The target is a hemerythrin-like domain-containing protein from Rhodospirillales, and the sequence used here may be a single domain of it.

Target sequence: MTRQEGPRTSQAGIDAEHRIQVELILALEQGLAMGRDHEDLKALLRQLVDYTDVHFMSEQMLMRLYSYPALAEHEAAHDKLMEQARRIEADFCSEEPSGVSSELLILKQWLLDHIRSDDYAFHSHLSSV

The site is mostly helical. A largely nonpolar stretch, including the target's V54, M57, M61, L62 and L65, lies between the acidic D50 and D53 and a segment near the start of the chain, around P7 to S10. The binder is a 63-residue minibinder with three helices.

Starting design: MRRFRRRRRRKYSPKAIRLFTKHMESILEEALEKAKKKSPEAVKKVLDVKKEAKDFIKEDLLN

A model of the two together, with the target as the first chain:
Amino acid sequence: MTRQEGPRTSQAGIDAEHRIQVELILALEQGLAMGRDHEDLKALLRQLVDYTDVHFMSEQMLMRLYSYPALAEHEAAHDKLMEQARRIEADFCSEEPSGVSSELLILKQWLLDHIRSDDYAFHSHLSSV
Amino acid sequence: MRRFRRRRRRKYSPKAIRLFTKHMESILEEALEKAKKKSPEAVKKVLDVKKEAKDFIKEDLLN
Repeated sequence: MTRQEGPRTSQAGIDAEHRIQVELILALEQGLAMGRDHEDLKALLRQLVDYTDVHFMSEQMLMRLYSYPALAEHEAAHDKLMEQARRIEADFCSEEPSGVSSELLILKQWLLDHIRSDDYAFHSHLSSV
Repeated sequence: MRRFRRRRRRKYSPKAIRLFTKHMESILEEALEKAKKKSPEAVKKVLDVKKEAKDFIKEDLLN
């Protein structure tokens, strides 16, 4: 099919990265609910922050590569999300988990909302290039 | 300034770095093939993004 010449590898890669992000978010949430020990939760949170950061970087490079019109808006959203994620991680390392759980819920909601928005808007852009 | 504060002490997980590297290599290879058929400016844009990705990987691996 001639349409296979579009950026199908880029779409599949972004979809795969979102799946891993969601898996990490769910693992962290489940660990909190099950009362996993602090060190396990720290490791999960670190993995989530690391993966989110590199995912955002790859997404921004891809958006630049394909001239995504809302790149600047996405970069700003990514910066805010990373700032909050790193703040929560730092708080988690130095404070009791109960003081961080409400911040984690907010971060989870923001990340999931961002992922859903990206799936809709950027995927549409990639289909039209 | 902000980049140094956030990045300097961070060791990214090997899994995250490997996924980024493999994904970007695949994306850039696809984009380069298409750009060669379009224009030298399109090729230059792909090479600029490729350098950005390599710089990001090098900074994380060396730090």

The binder's second and third helices lie against the nonpolar stretch, while the loop after its arginine-rich first helix meets the target's R46, D50 and D53. Every structure and outcome here is a computed prediction, and none is a laboratory measurement. Each step edits the binder and is compared with the current lead, which at first is the starting design.

The first step is R6K, and predicted binding is essentially unchanged. In the binder's first helix, R6 only grazes the target's M82, and K6 finds no lasting partner. The edit keeps the positive charge at a position that has little hold on the target in this pose. The starting design remains the current lead.

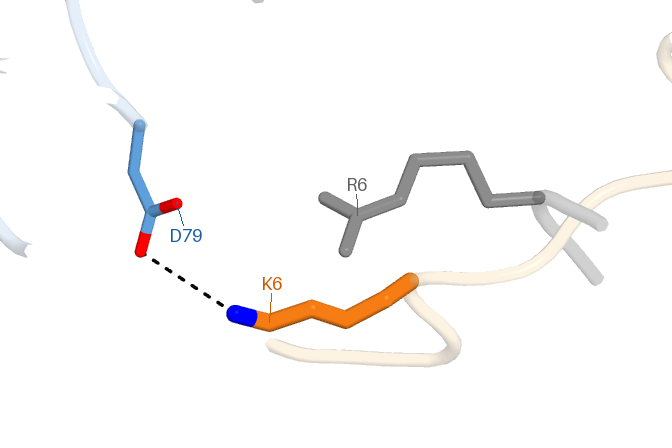
R6K near the target's D79, with the old binder laid onto the new pose, the old side chain in gray, the new one in orange and target residues in blue. Throughout, dashed lines are the polar contacts of just the one model drawn; the text goes by what most predictions agree on, which may be fewer bonds.

The next step combines A16F, I27S and V49A, and predicted binding is far weaker. In the second helix, A16 rests on the target's Y51 and V54, and I27 on its S10 and L62; in the third, V49 covers the target's M61 and L65. The variant adds bulk at one spot and removes nonpolar surface at the others. It has no reliable docked structure, and the loss cannot be assigned to any single edit. All are discarded.

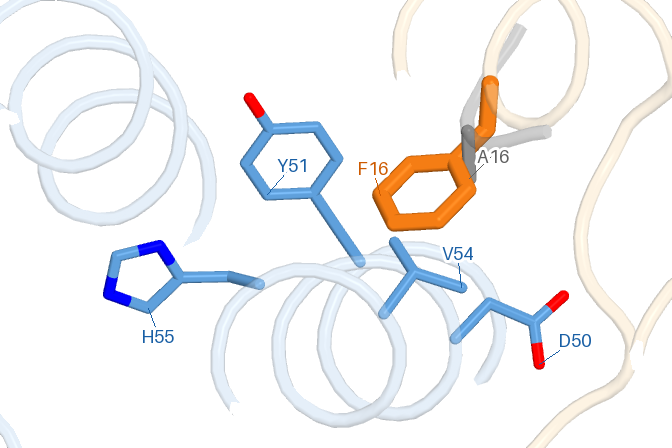
A16F laid onto the earlier design's pose, beside the target's D50, Y51, V54 and H55.

With R2N, E30W and E52A together, predicted binding again falls sharply. The binder's R2 forms a salt bridge with the target's D79, E52 forms one with the target's R64, and E30 hydrogen-bonds to the target's R8 backbone and T9. Each edit removes a charged group that has a partner, which may explain the result, but the variant's placement is too uncertain to show which matters. The current lead stands.

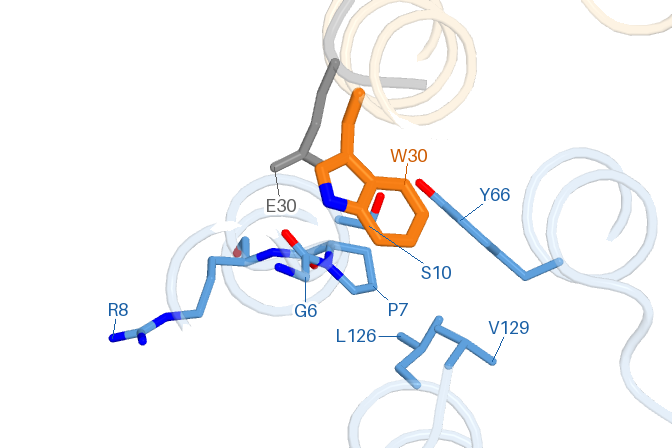
E30W laid onto the earlier design's pose, among target residues including G6, P7, R8, S10 and Y66.

The step that brings in I27D, L28N and V49H also leaves predicted binding much weaker, and is dropped. It puts polar side chains where the binder meets the target's L62, M61 and L65, although L28 makes only glancing contact with L65. Burying polar groups against such residues usually costs favorable interactions with water. That is a plausible cause, but no trustworthy complex emerges to confirm it.

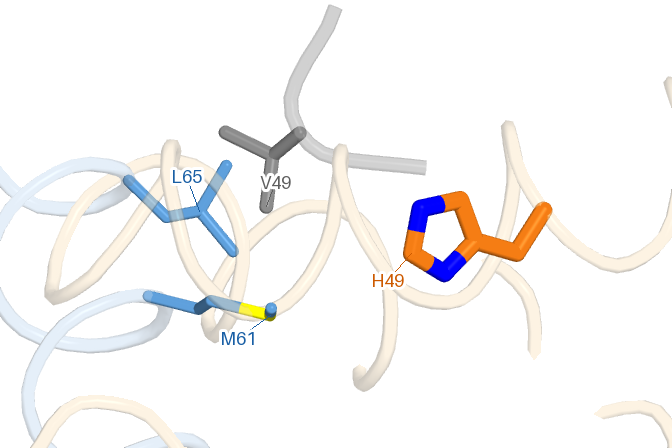
V49H laid onto the earlier design's pose, next to the target's M61 and L65.

The single edit H23F makes predicted binding stronger. In the second helix, H23 lies against the target's G13 and E17 and hydrogen-bonds to E17. F23 gives up that bond, keeps both neighbors and also reaches the target's I14 and S58. Glycine leaves an open patch on a helix, and a nonpolar ring probably fills this one well enough to outweigh the lost bond. The binder's R7 also gains a salt bridge to the target's D53. This variant becomes the current lead.

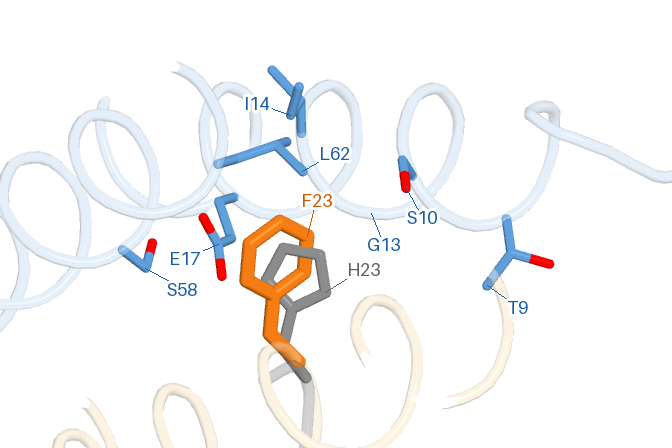
H23F among target residues including G13, I14, E17, S58 and L62.

One helical turn away, L19F weakens predicted binding. L19 sits against the target's I20 and Y51, and F19 keeps these while adding the target's E17. However, the binder's F23 loses the target's I14 as it picks up L62, and the bridge from R7 to the target's D53 disappears. The larger ring may be nudging the helix out of position. Leucine is retained.

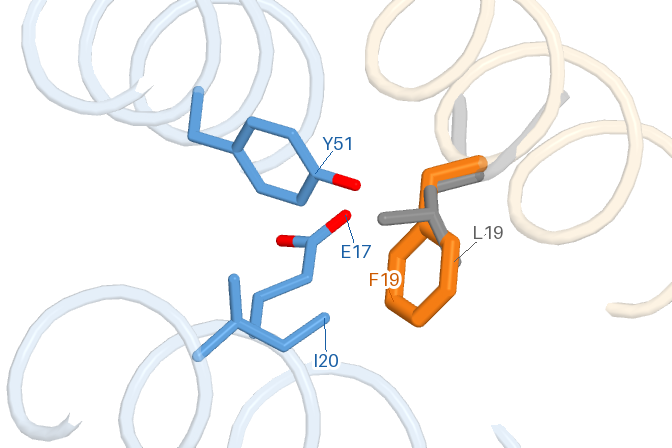
L19F with the target's E17, I20 and Y51.

F23W follows, and predicted binding is much weaker. Tryptophan still touches the target's E17 and S58 but loses G13 and I14, and the binder's K11 loses its backbone hydrogen bond to the target's R46. The double ring appears too large for the space that phenylalanine occupies, so F23 stays.

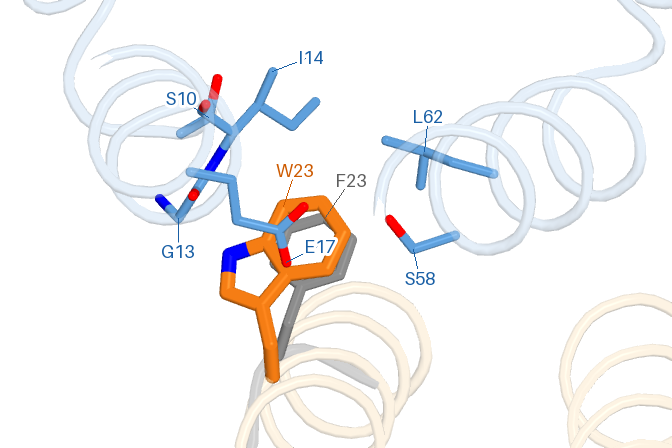
F23W among target residues including G13, I14, E17 and S58.

In the third helix, F56A makes no appreciable difference to predicted binding. F56 covers the target's M57 and M61, which alanine hardly reaches. Meanwhile the binder's Y12 picks up M57 and its A53 closes on M61, perhaps making up for the missing ring. A visible contact can thus be dispensable. With no gain, the current lead keeps F56.

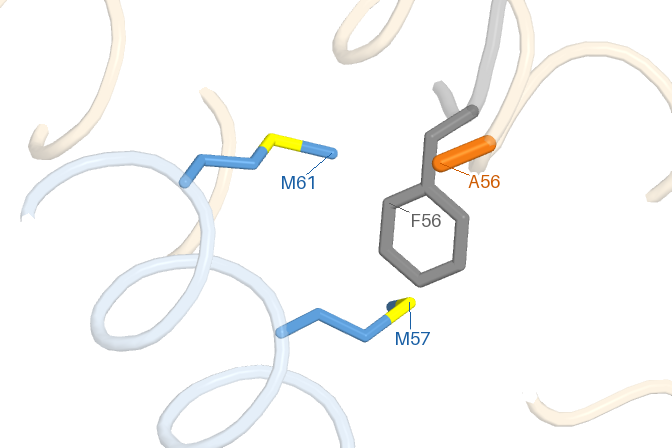
F56A beside the target's M57 and M61.

Predicted binding drops steeply with A53L. The binder's A53 only brushes the target's M61, and leucine makes firmer contact with it. Yet the binder's F20 loses M61, and its K45 no longer lies against the target's L65. The likely explanation is that the larger side chain crowds an already occupied area and displaces its neighbors. Alanine is kept.

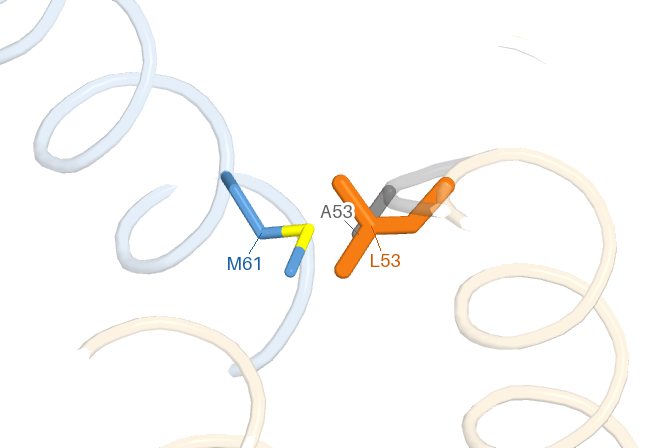
A53L next to the target's M61.

The next step joins F4W, K11Q and E30Y, giving far weaker predicted binding. In the current lead, F4 touches the target's M57, K11 makes a backbone hydrogen bond with the target's R46, and E30 bonds to the backbone of the target's R8, T9 and S10. Tyrosine could hardly reproduce that arrangement, but the variant cannot be placed with confidence and the other edits may share the blame. None is carried forward.

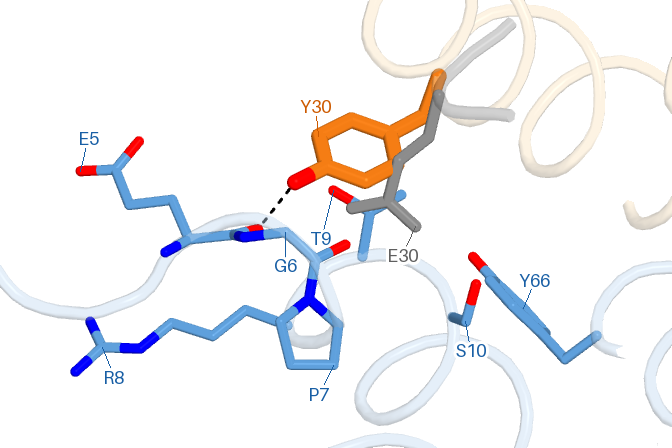
E30Y with the target's E5 through S10 and Y66.

With F23L, predicted binding holds about level. Leucine keeps the target's G13 and E17, though it falls short of I14 and S58. Since leucine and phenylalanine perform similarly while histidine and tryptophan do worse, the position seems to favor a nonpolar side chain of moderate size, aromatic or not. The current lead is unchanged.

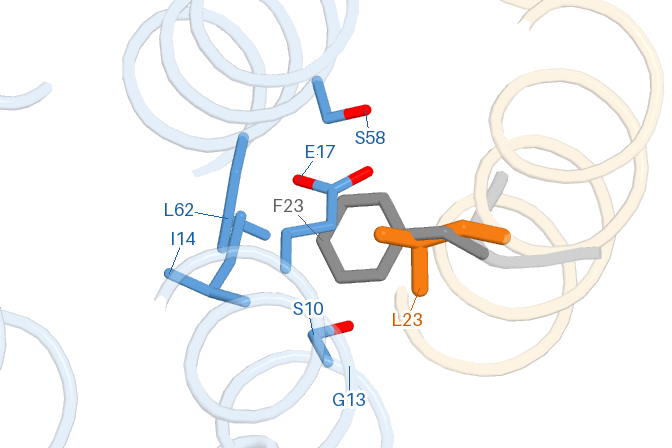
F23L among target residues including G13, I14, E17 and S58.

A16E produces a large fall in predicted binding. In the current lead, A16 lies against the target's D50, Y51 and V54. Glutamate loses Y51 and brings a negative charge close to D50, and the binder's Y12 and S13 both lose their contacts with that aspartate. Repulsion between the acids probably unsettles the adjoining loop. The edit is discarded.

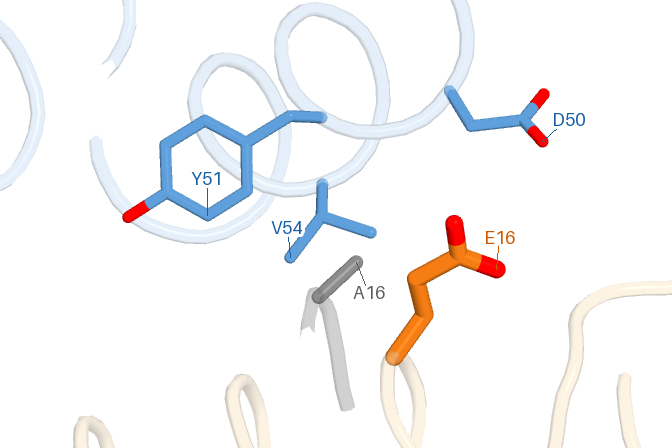
A16E beside the target's D50, Y51 and V54.

When R3W, I27V and E59V are made together, predicted binding is stronger. The binder's R3 scarcely reaches the target's E75, whereas W3 lies on the target's M57. V27 stays nonpolar, keeps the target's S10 and L62, and adds T9. Position 59 has no persistent target contact before or after. The binder's R2 also gains salt bridges to the target's E75 and D79. No variant separates these edits, so the credit belongs to the set, and all three enter the current lead.

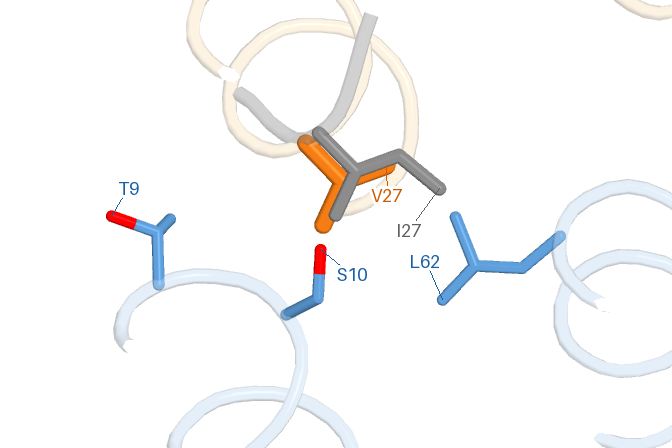
I27V with the target's T9, S10 and L62.

Predicted binding is weaker after E30M. Glutamate touches the target's P7 and T9, and hydrogen-bonds to the S10 side chain and the backbone from R8 to S10. Methionine retains only a nonpolar contact with T9. A carboxylate suits the exposed backbone NH groups at the start of a helix, and losing that pairing is the likely cost, although the binder's first helix also changes partners. E30 is retained.

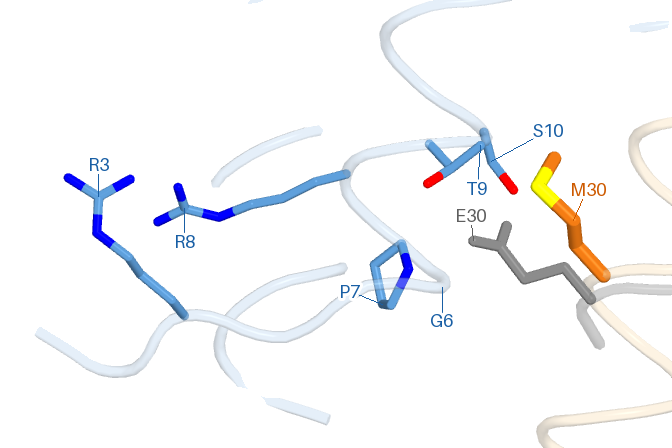
E30M with the target's R3 and G6 through S10.

A16L strengthens predicted binding. Leucine meets the same target residues as alanine, D50, Y51 and V54, and presumably fills the space more completely without the charge that glutamate brings. Farther along the helix, M24 gains the target's L62 and A31 regains the target's L65. The improvement comes even though the binder's R2 loses its salt bridges and W3 leaves the target's M57, suggesting that those contacts are not essential. L16 joins the current lead.

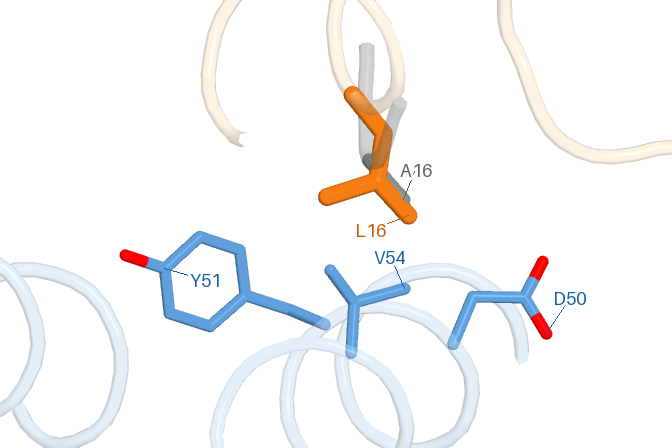
A16L beside the target's D50, Y51 and V54.

R6Q leaves predicted binding much as it was. In the current lead, the binder's R6 forms a salt bridge with the target's D79 but also sits close to the target's positively charged R86. Glutamine removes both attraction and repulsion, which may roughly cancel, and the binder's W3 finds new contacts with the target's D53, M82 and R86. Arginine stays.

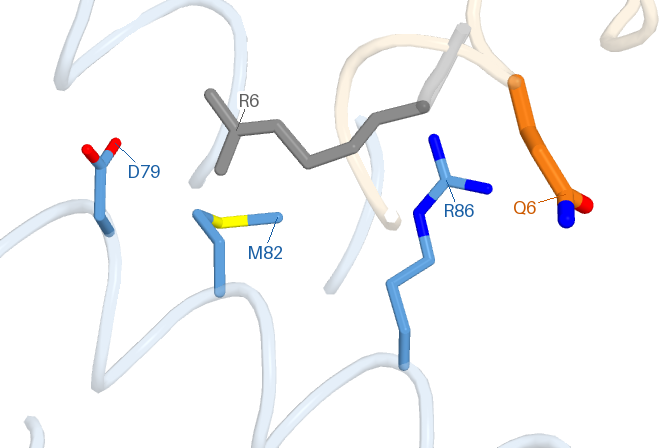
R6Q near the target's D79, M82 and R86.

The best design overall carries R3W, A16L, H23F, I27V and E59V. Its predicted binding is far stronger than that of the starting design, and its interface is modelled with confidence.

Final design: MRWFRRRRRRKYSPKLIRLFTKFMESVLEEALEKAKKKSPEAVKKVLDVKKEAKDFIKVDLLN

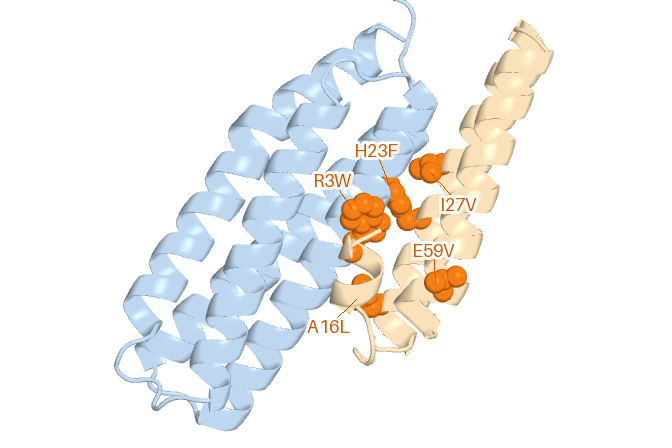
The final complex, with the target in pale blue, the binder in pale orange and the side chains that differ from the start as orange spheres.

Against this target, the predictions favor a nonpolar binder face with carefully sized side chains. Position 16 does best with leucine against the target's Y51 and V54, and position 23 with phenylalanine or leucine over the target's G13. The binder's F20, M24, V27, A31, V46 and V49 complete that face along the target's V54, M61, L62 and L65, though none is tested alone.

Polar contacts border this face. Glutamate is favored at position 30, where it bonds to the target's R8 to S10 backbone. In the modelled complex, the binder's R7 and R10 pair with the target's D53 and D50, and its E52 with the target's R64. Positions 6 and 56 tolerate the changes tried.

The predictions argue against an acid at position 16, beside the target's D50, and against extra bulk in the form of phenylalanine at 19, tryptophan at 23 or leucine at 53. Polar residues at positions 27 and 49 also look unfavorable, although that evidence comes only from combined edits.